# Designing a minibinder against an Aquitalea DUF4054 protein

The surface covered on this DUF4054 domain-containing protein from Aquitalea is mostly helical, with loops at its edges, and mixes hydrophobic patches with polar and charged side chains. The binder is a 65-residue miniprotein with three helices. All structures and binding outcomes here come from computation, not measurement.

Target sequence: MNKPLNTNLALRRTVDHYALRAHLVLDTARHQAMTINQAGELDCYLETAWQGACRAFKSPPVKLGQAKATMITLLGQCYTESDTMIVTEDQWHALREGVNCADGVWLRLPAGMLLATM

Starting binder: DDDDDEFDKMAAKAIKISDKWLKEYFSPEEVEEYSRGKRRMVKNAKKNGNRDWIYFLIFFNLILL

Mutations always refer to the binder. Each design is made from, and compared with, the best one so far, called the parent sequence.

## W53→T, F60→M and L64→Y

In helix 3, W53 lies against target Y18, G40, E41 and C44 and hydrogen-bonds to Y18 and N37. F60 touches target T48 and W106, and L64 meets R55 and L114. Predicted affinity falls, so the parent sequence stays.

T53 keeps only target E41 and C44, M60 retains the old partners, and Y64 shifts to T117. Contact lost without replacement may be the cost, though no single mutation can be blamed.

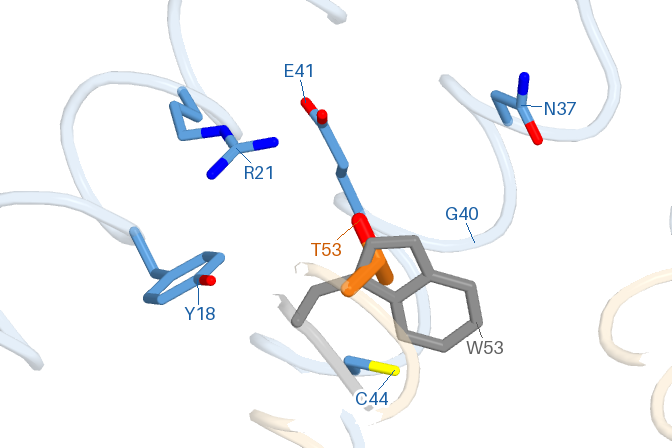
W53→T beside target Y18, N37, E41 and C44, with the old side chain gray, the new one orange and target residues blue. In every panel, a dashed line is a polar contact in that particular model; the description keeps to bonds found in a majority of the models.

## Y25→F and E30→L

Y25, in helix 1, rests on target W50, C54 and P60 and hydrogen-bonds to the K58 backbone. E30, in helix 2, touches target I72. Predicted binding is about the same, and neither mutation is kept.

Both replacements preserve the packing, so the hydrogen bond lost with the tyrosine hydroxyl appears dispensable.

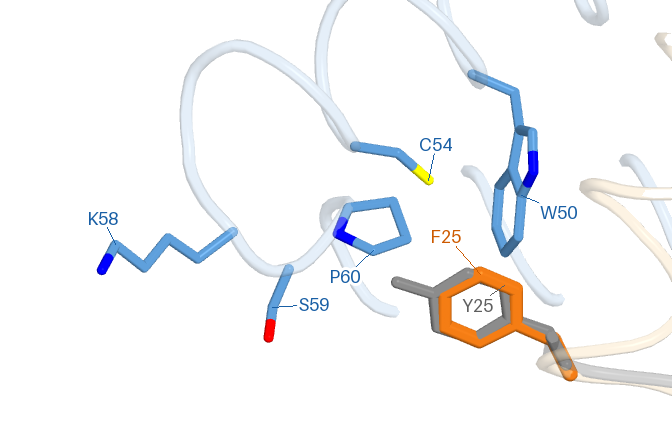
Y25→F with target W50, C54, K58 and P60.

## N50→Q and D52→S

Loop residue N50 hydrogen-bonds to target N37, while D52, in helix 3, only grazes target Y18. Predicted affinity holds steady, leaving the parent sequence in place.

Q50 touches target N37 without the hydrogen bond, and S52 gains bonds to Y18. These changes may offset each other.

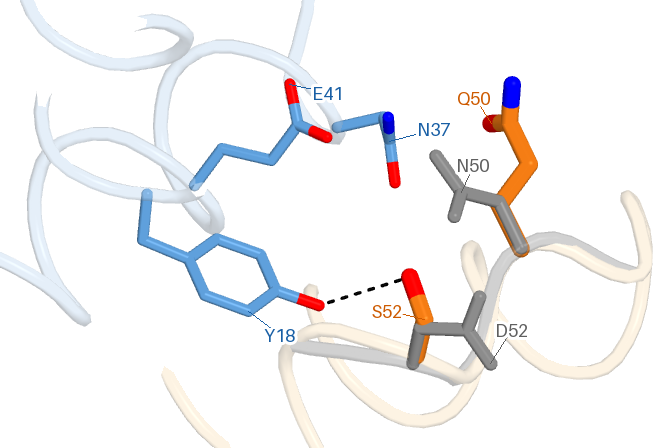
N50→Q and D52→S near target Y18, N37 and E41.

## Y34→V, G37→I and L64→W

Y34, in helix 2, hydrogen-bonds to target D43, E47 and K68 and leans on I72 and L75. Nearby G37 skims target I36 and L75, and L64 contacts R55 and L114. The combination is predicted to weaken binding and is dropped.

No reliable binding pose emerges. Valine cannot replace tyrosine's reach or hydroxyl, and isoleucine may crowd the space glycine leaves, but both explanations are tentative.

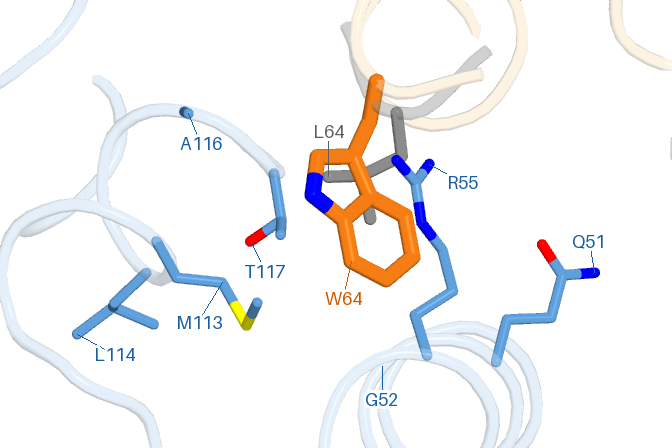
L64→W with target R55, L114 and T117.

## M41→K and A45→L

M41, in helix 2, sits on target I36, G40 and L75, while A45 has no consistent target contact. The result is a large predicted loss, and both mutations are discarded.

The complex cannot be modelled with confidence. Burying lysine's charge on a nonpolar patch is a plausible cause, although L45 could also contribute.

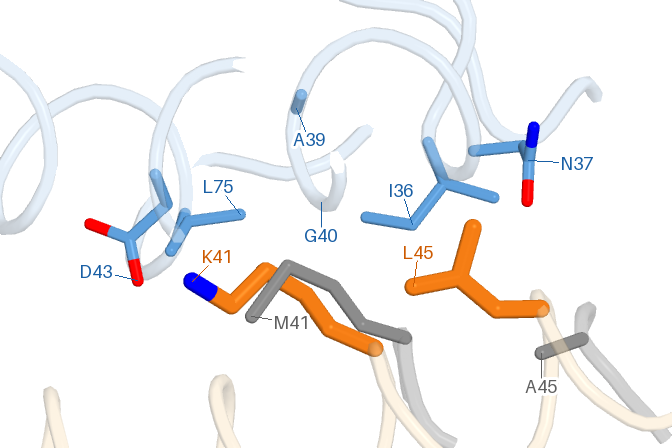
M41→K and A45→L laid onto the earlier design's pose, near target I36, G40 and L75.

## W21→I and W53→I

W21, in helix 1, covers target Q51, C54 and R55, and W53 spans the site around target Y18 and C44. Predicted affinity falls, and the parent sequence stands.

I21 reaches only target Q51, and I53 makes no lasting contact. Shrinking both side chains probably leaves too much surface uncovered.

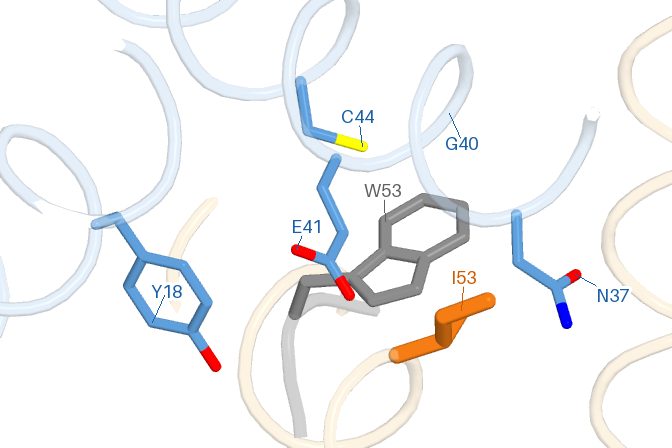
W53→I with target Y18, G40, E41 and C44.

## M41→L and N50→L

M41 contacts target I36, G40 and L75, and N50 hydrogen-bonds to target N37. This pair gives a predicted loss and is not carried forward.

L41 keeps methionine's partners. Binder positions 50 and 53 lose their hydrogen bonds to target N37, but binder N44 gains one, and Q50 tolerated losing its bond earlier. The contacts offer no clear explanation.

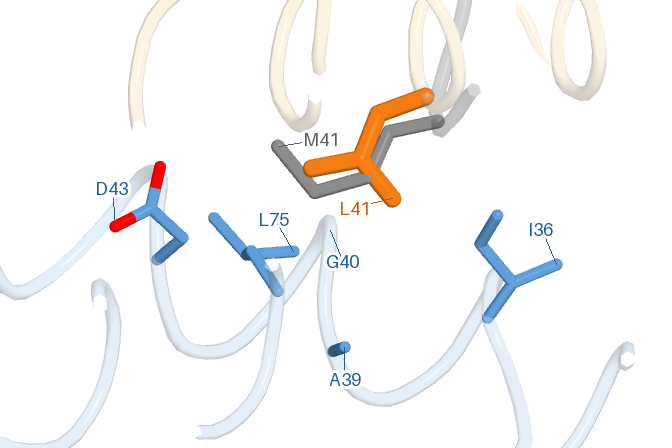
M41→L against target I36, G40 and L75.

## M41→F and D52→G

Again M41 starts on target I36, G40 and L75, with D52 at the fringe of target Y18. Predicted affinity rises, and this design becomes the parent sequence.

F41 lies across target N37, G40, E41 and C44, and the G52 backbone hydrogen-bonds to Y18. A flat ring plausibly suits the opening over target G40, which has no side chain. S52 made a similar backbone bond without a net benefit, which hints at F41 but does not isolate it.

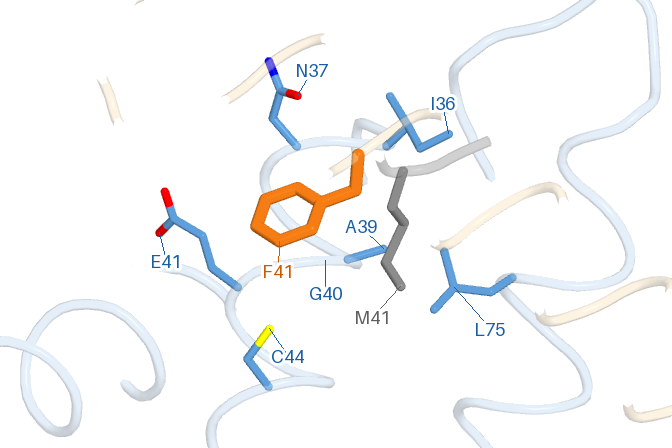
M41→F with target N37, G40, E41 and C44.

## N44→A and L65→Q

N44, in helix 2, now only brushes target I36 and N37, and the terminal L65 touches target R55. There is essentially no predicted change, so the parent sequence is retained.

Both new side chains make only marginal contact, suggesting that the old ones contribute little.

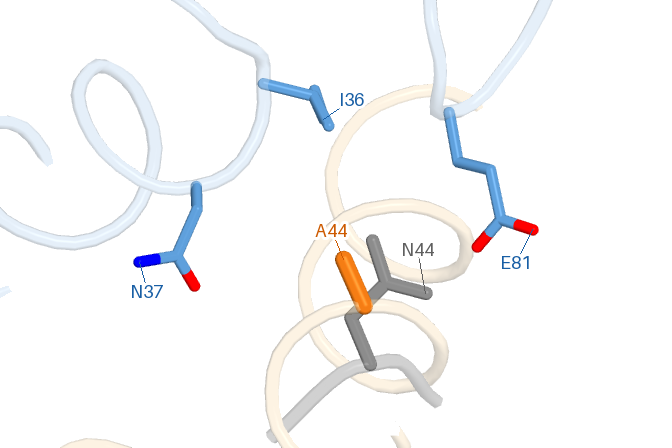
N44→A near target I36, N37 and E81.

## N44→S, W53→A and L65→F

N44 lies loosely beside target I36 and N37, and L65 rests on R55. W53 now touches target Y18, E41, C44 and Y45. The trio is predicted to strengthen binding and joins the parent sequence.

S44 hydrogen-bonds to target N37, and F65 stays on R55. A53 keeps its backbone bond to target Y18 and still touches E41. With binder F41 covering part of tryptophan's original site, a small residue may now suffice, unlike in the earlier designs. The individual contributions remain unresolved.

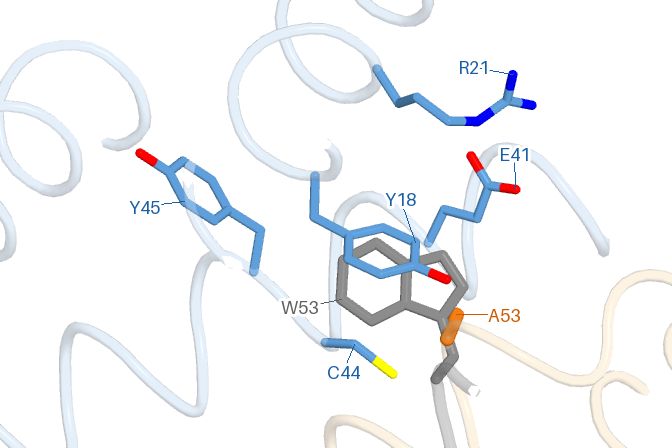
W53→A with target Y18, E41, C44 and Y45.

## S18→F and G37→F

S18, in helix 1, hydrogen-bonds to target E47, and G37 sits just off target I36, L75 and C78. Predicted affinity falls sharply, and the design is set aside.

It has no dependable pose. Either ring could obstruct close approach, and both designs that enlarge binder G37 lose their pose, suggesting little room there.

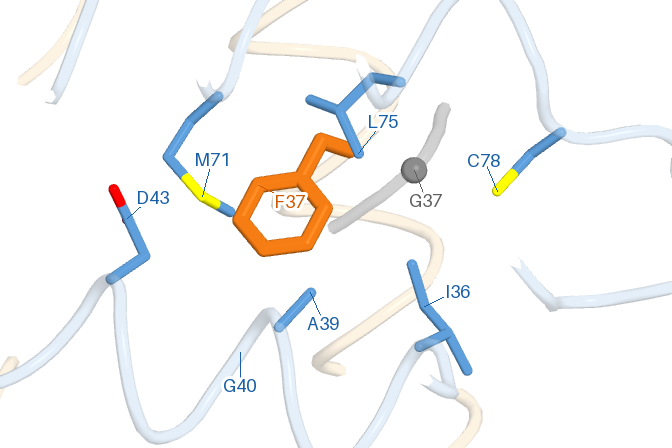
G37→F near target I36, L75 and C78.

## S18→K and F41→H

S18 bonds to target E47, while F41 covers target I36, N37 and G40. A predicted loss follows, so the parent sequence is unchanged.

K18 touches target E47 without forming a salt bridge, and H41 keeps only G40. The missing serine bond and the smaller, more polar ring could both matter.

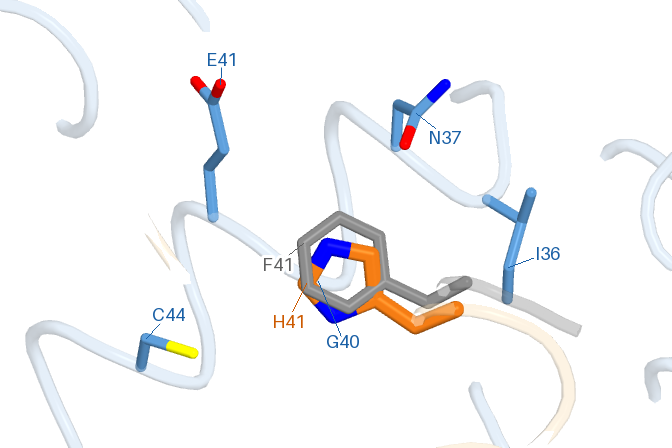
F41→H with target I36, N37 and G40.

## K38→M and N48→T

Both positions are in helix 2, where K38 has slight contact with target D43, and N48 with target N37. Together the mutations bring a predicted gain and define the new parent sequence.

M38 settles against target D43 and L75, and T48 hydrogen-bonds to N37. Uncharged methionine likely suits the leucine better than lysine does, while threonine supplies a short polar partner. Either or both may outweigh binder Y34's lost bonds to target E47 and K68.

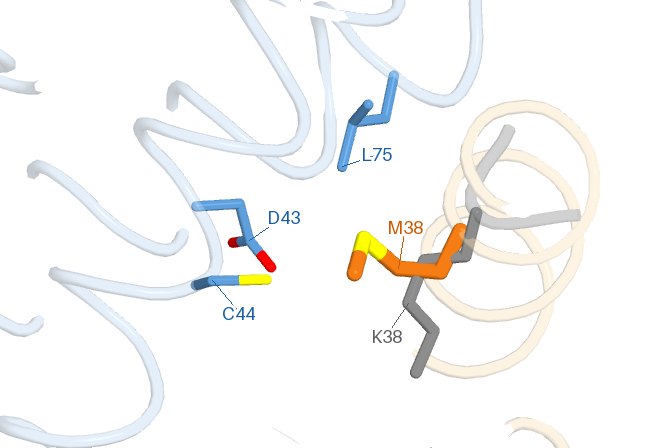
K38→M with target D43, C44 and L75.

## Y34→W, R40→K and L64→I

Y34 bonds to target D43 and touches I72 and L75. R40, in helix 2, binds the backbone of target C78 and Y79, while L64 meets L11, L114, T117 and M118. Predicted affinity is effectively unchanged, and none of the three is adopted.

W34 preserves the bond to target D43, and K40 the bond to C78, while I64 keeps only L11. These similar side chains seem to retain enough of the interface.

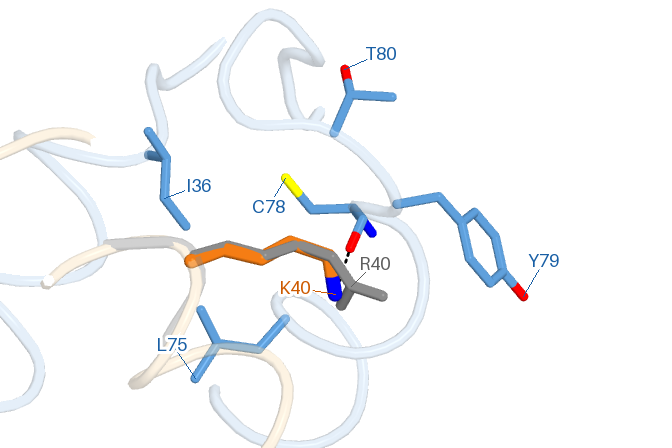
R40→K beside target I36, C78, Y79 and T80.

## A53→Y and F60→W

A53 fits against target Y18, E41 and C44, and F60 against target T48, Q51 and W106. The larger pair is predicted to weaken binding and is left behind.

W60 reaches more of the target, including L11 and L109, but Y53 keeps only C44 and loses the backbone bond to Y18. Binder M38 and S44 also lose contacts, so the added bulk may shift helix 2 out of place.

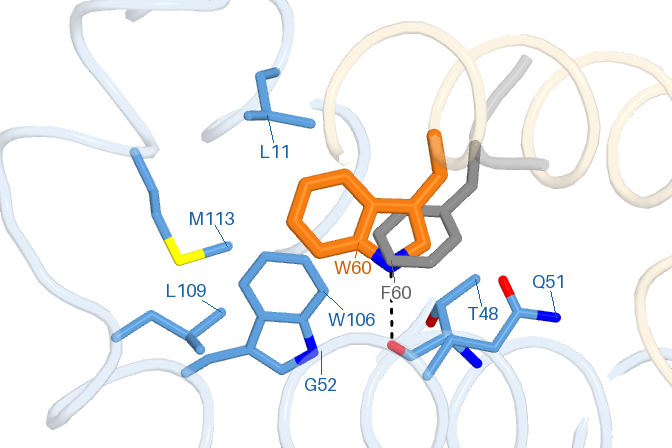
F60→W with target L11, T48, W106 and L109.

## R40→L and K43→E

R40 runs along target C78, Y79 and T80, with hydrogen bonds to the loop's backbone. K43, also in helix 2, hardly reaches target E81. Predicted binding stays level, and the parent sequence remains.

L40 keeps the packing and adds target I36, while binder R36 picks up backbone bonds to target G76 and C78. This may compensate for arginine's lost bonds and for placing E43 near the like charge of target E81.

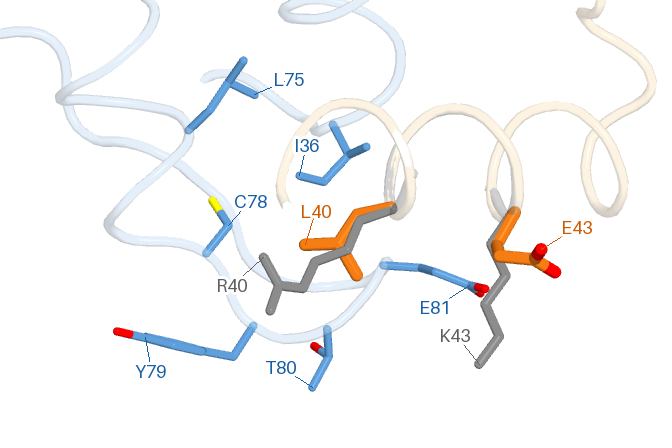
R40→L and K43→E with target C78, Y79, T80 and E81.

## The final design

The best design carries K38→M, M41→F, N44→S, N48→T, D52→G, W53→A and L65→F. It shows a large predicted gain over the start, with a confidently modelled interface.

Final binder: DDDDDEFDKMAAKAIKISDKWLKEYFSPEEVEEYSRGMRRFVKSAKKTGNRGAIYFLIFFNLILF

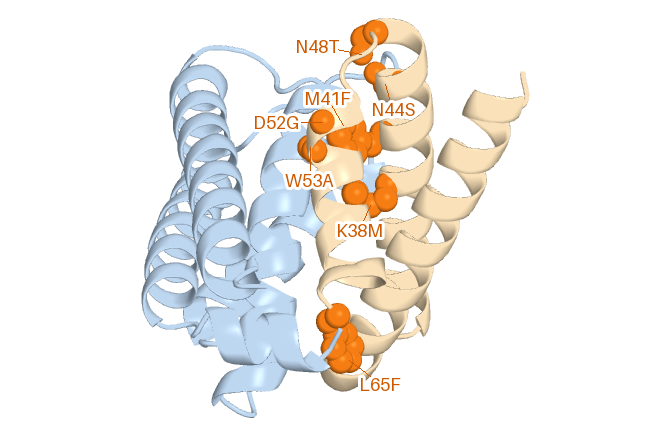
The final complex, with the target pale blue, the binder pale orange and side chains that differ from the start as orange spheres.

## What this target wants

The predictions favor broad hydrophobic coverage, though mutations made in groups leave individual roles uncertain. Binder W21, Y25 and F26 cover the region around target W50 and C54, while F56, F60 and L64 cover the area around T48, W106 and L11. In helix 2, the favored arrangement has phenylalanine at 41 over target G40, methionine at 38 beside L75, and a large aromatic at 34 that can hydrogen-bond to D43.

Short polar side chains suit binder position 18, facing target E47, and positions 44 and 48, facing N37. Alongside F41, small residues at binder positions 52 and 53 are favored, with their backbones bonding to target Y18. Binder positions 30, 40 and 43 appear more tolerant.

The predictions argue against bulk at binder positions 18 and 37, charged or polar residues at 41, shrinking both 21 and 53 in the starting design, and enlarging 53 and 60 together once F41 is present.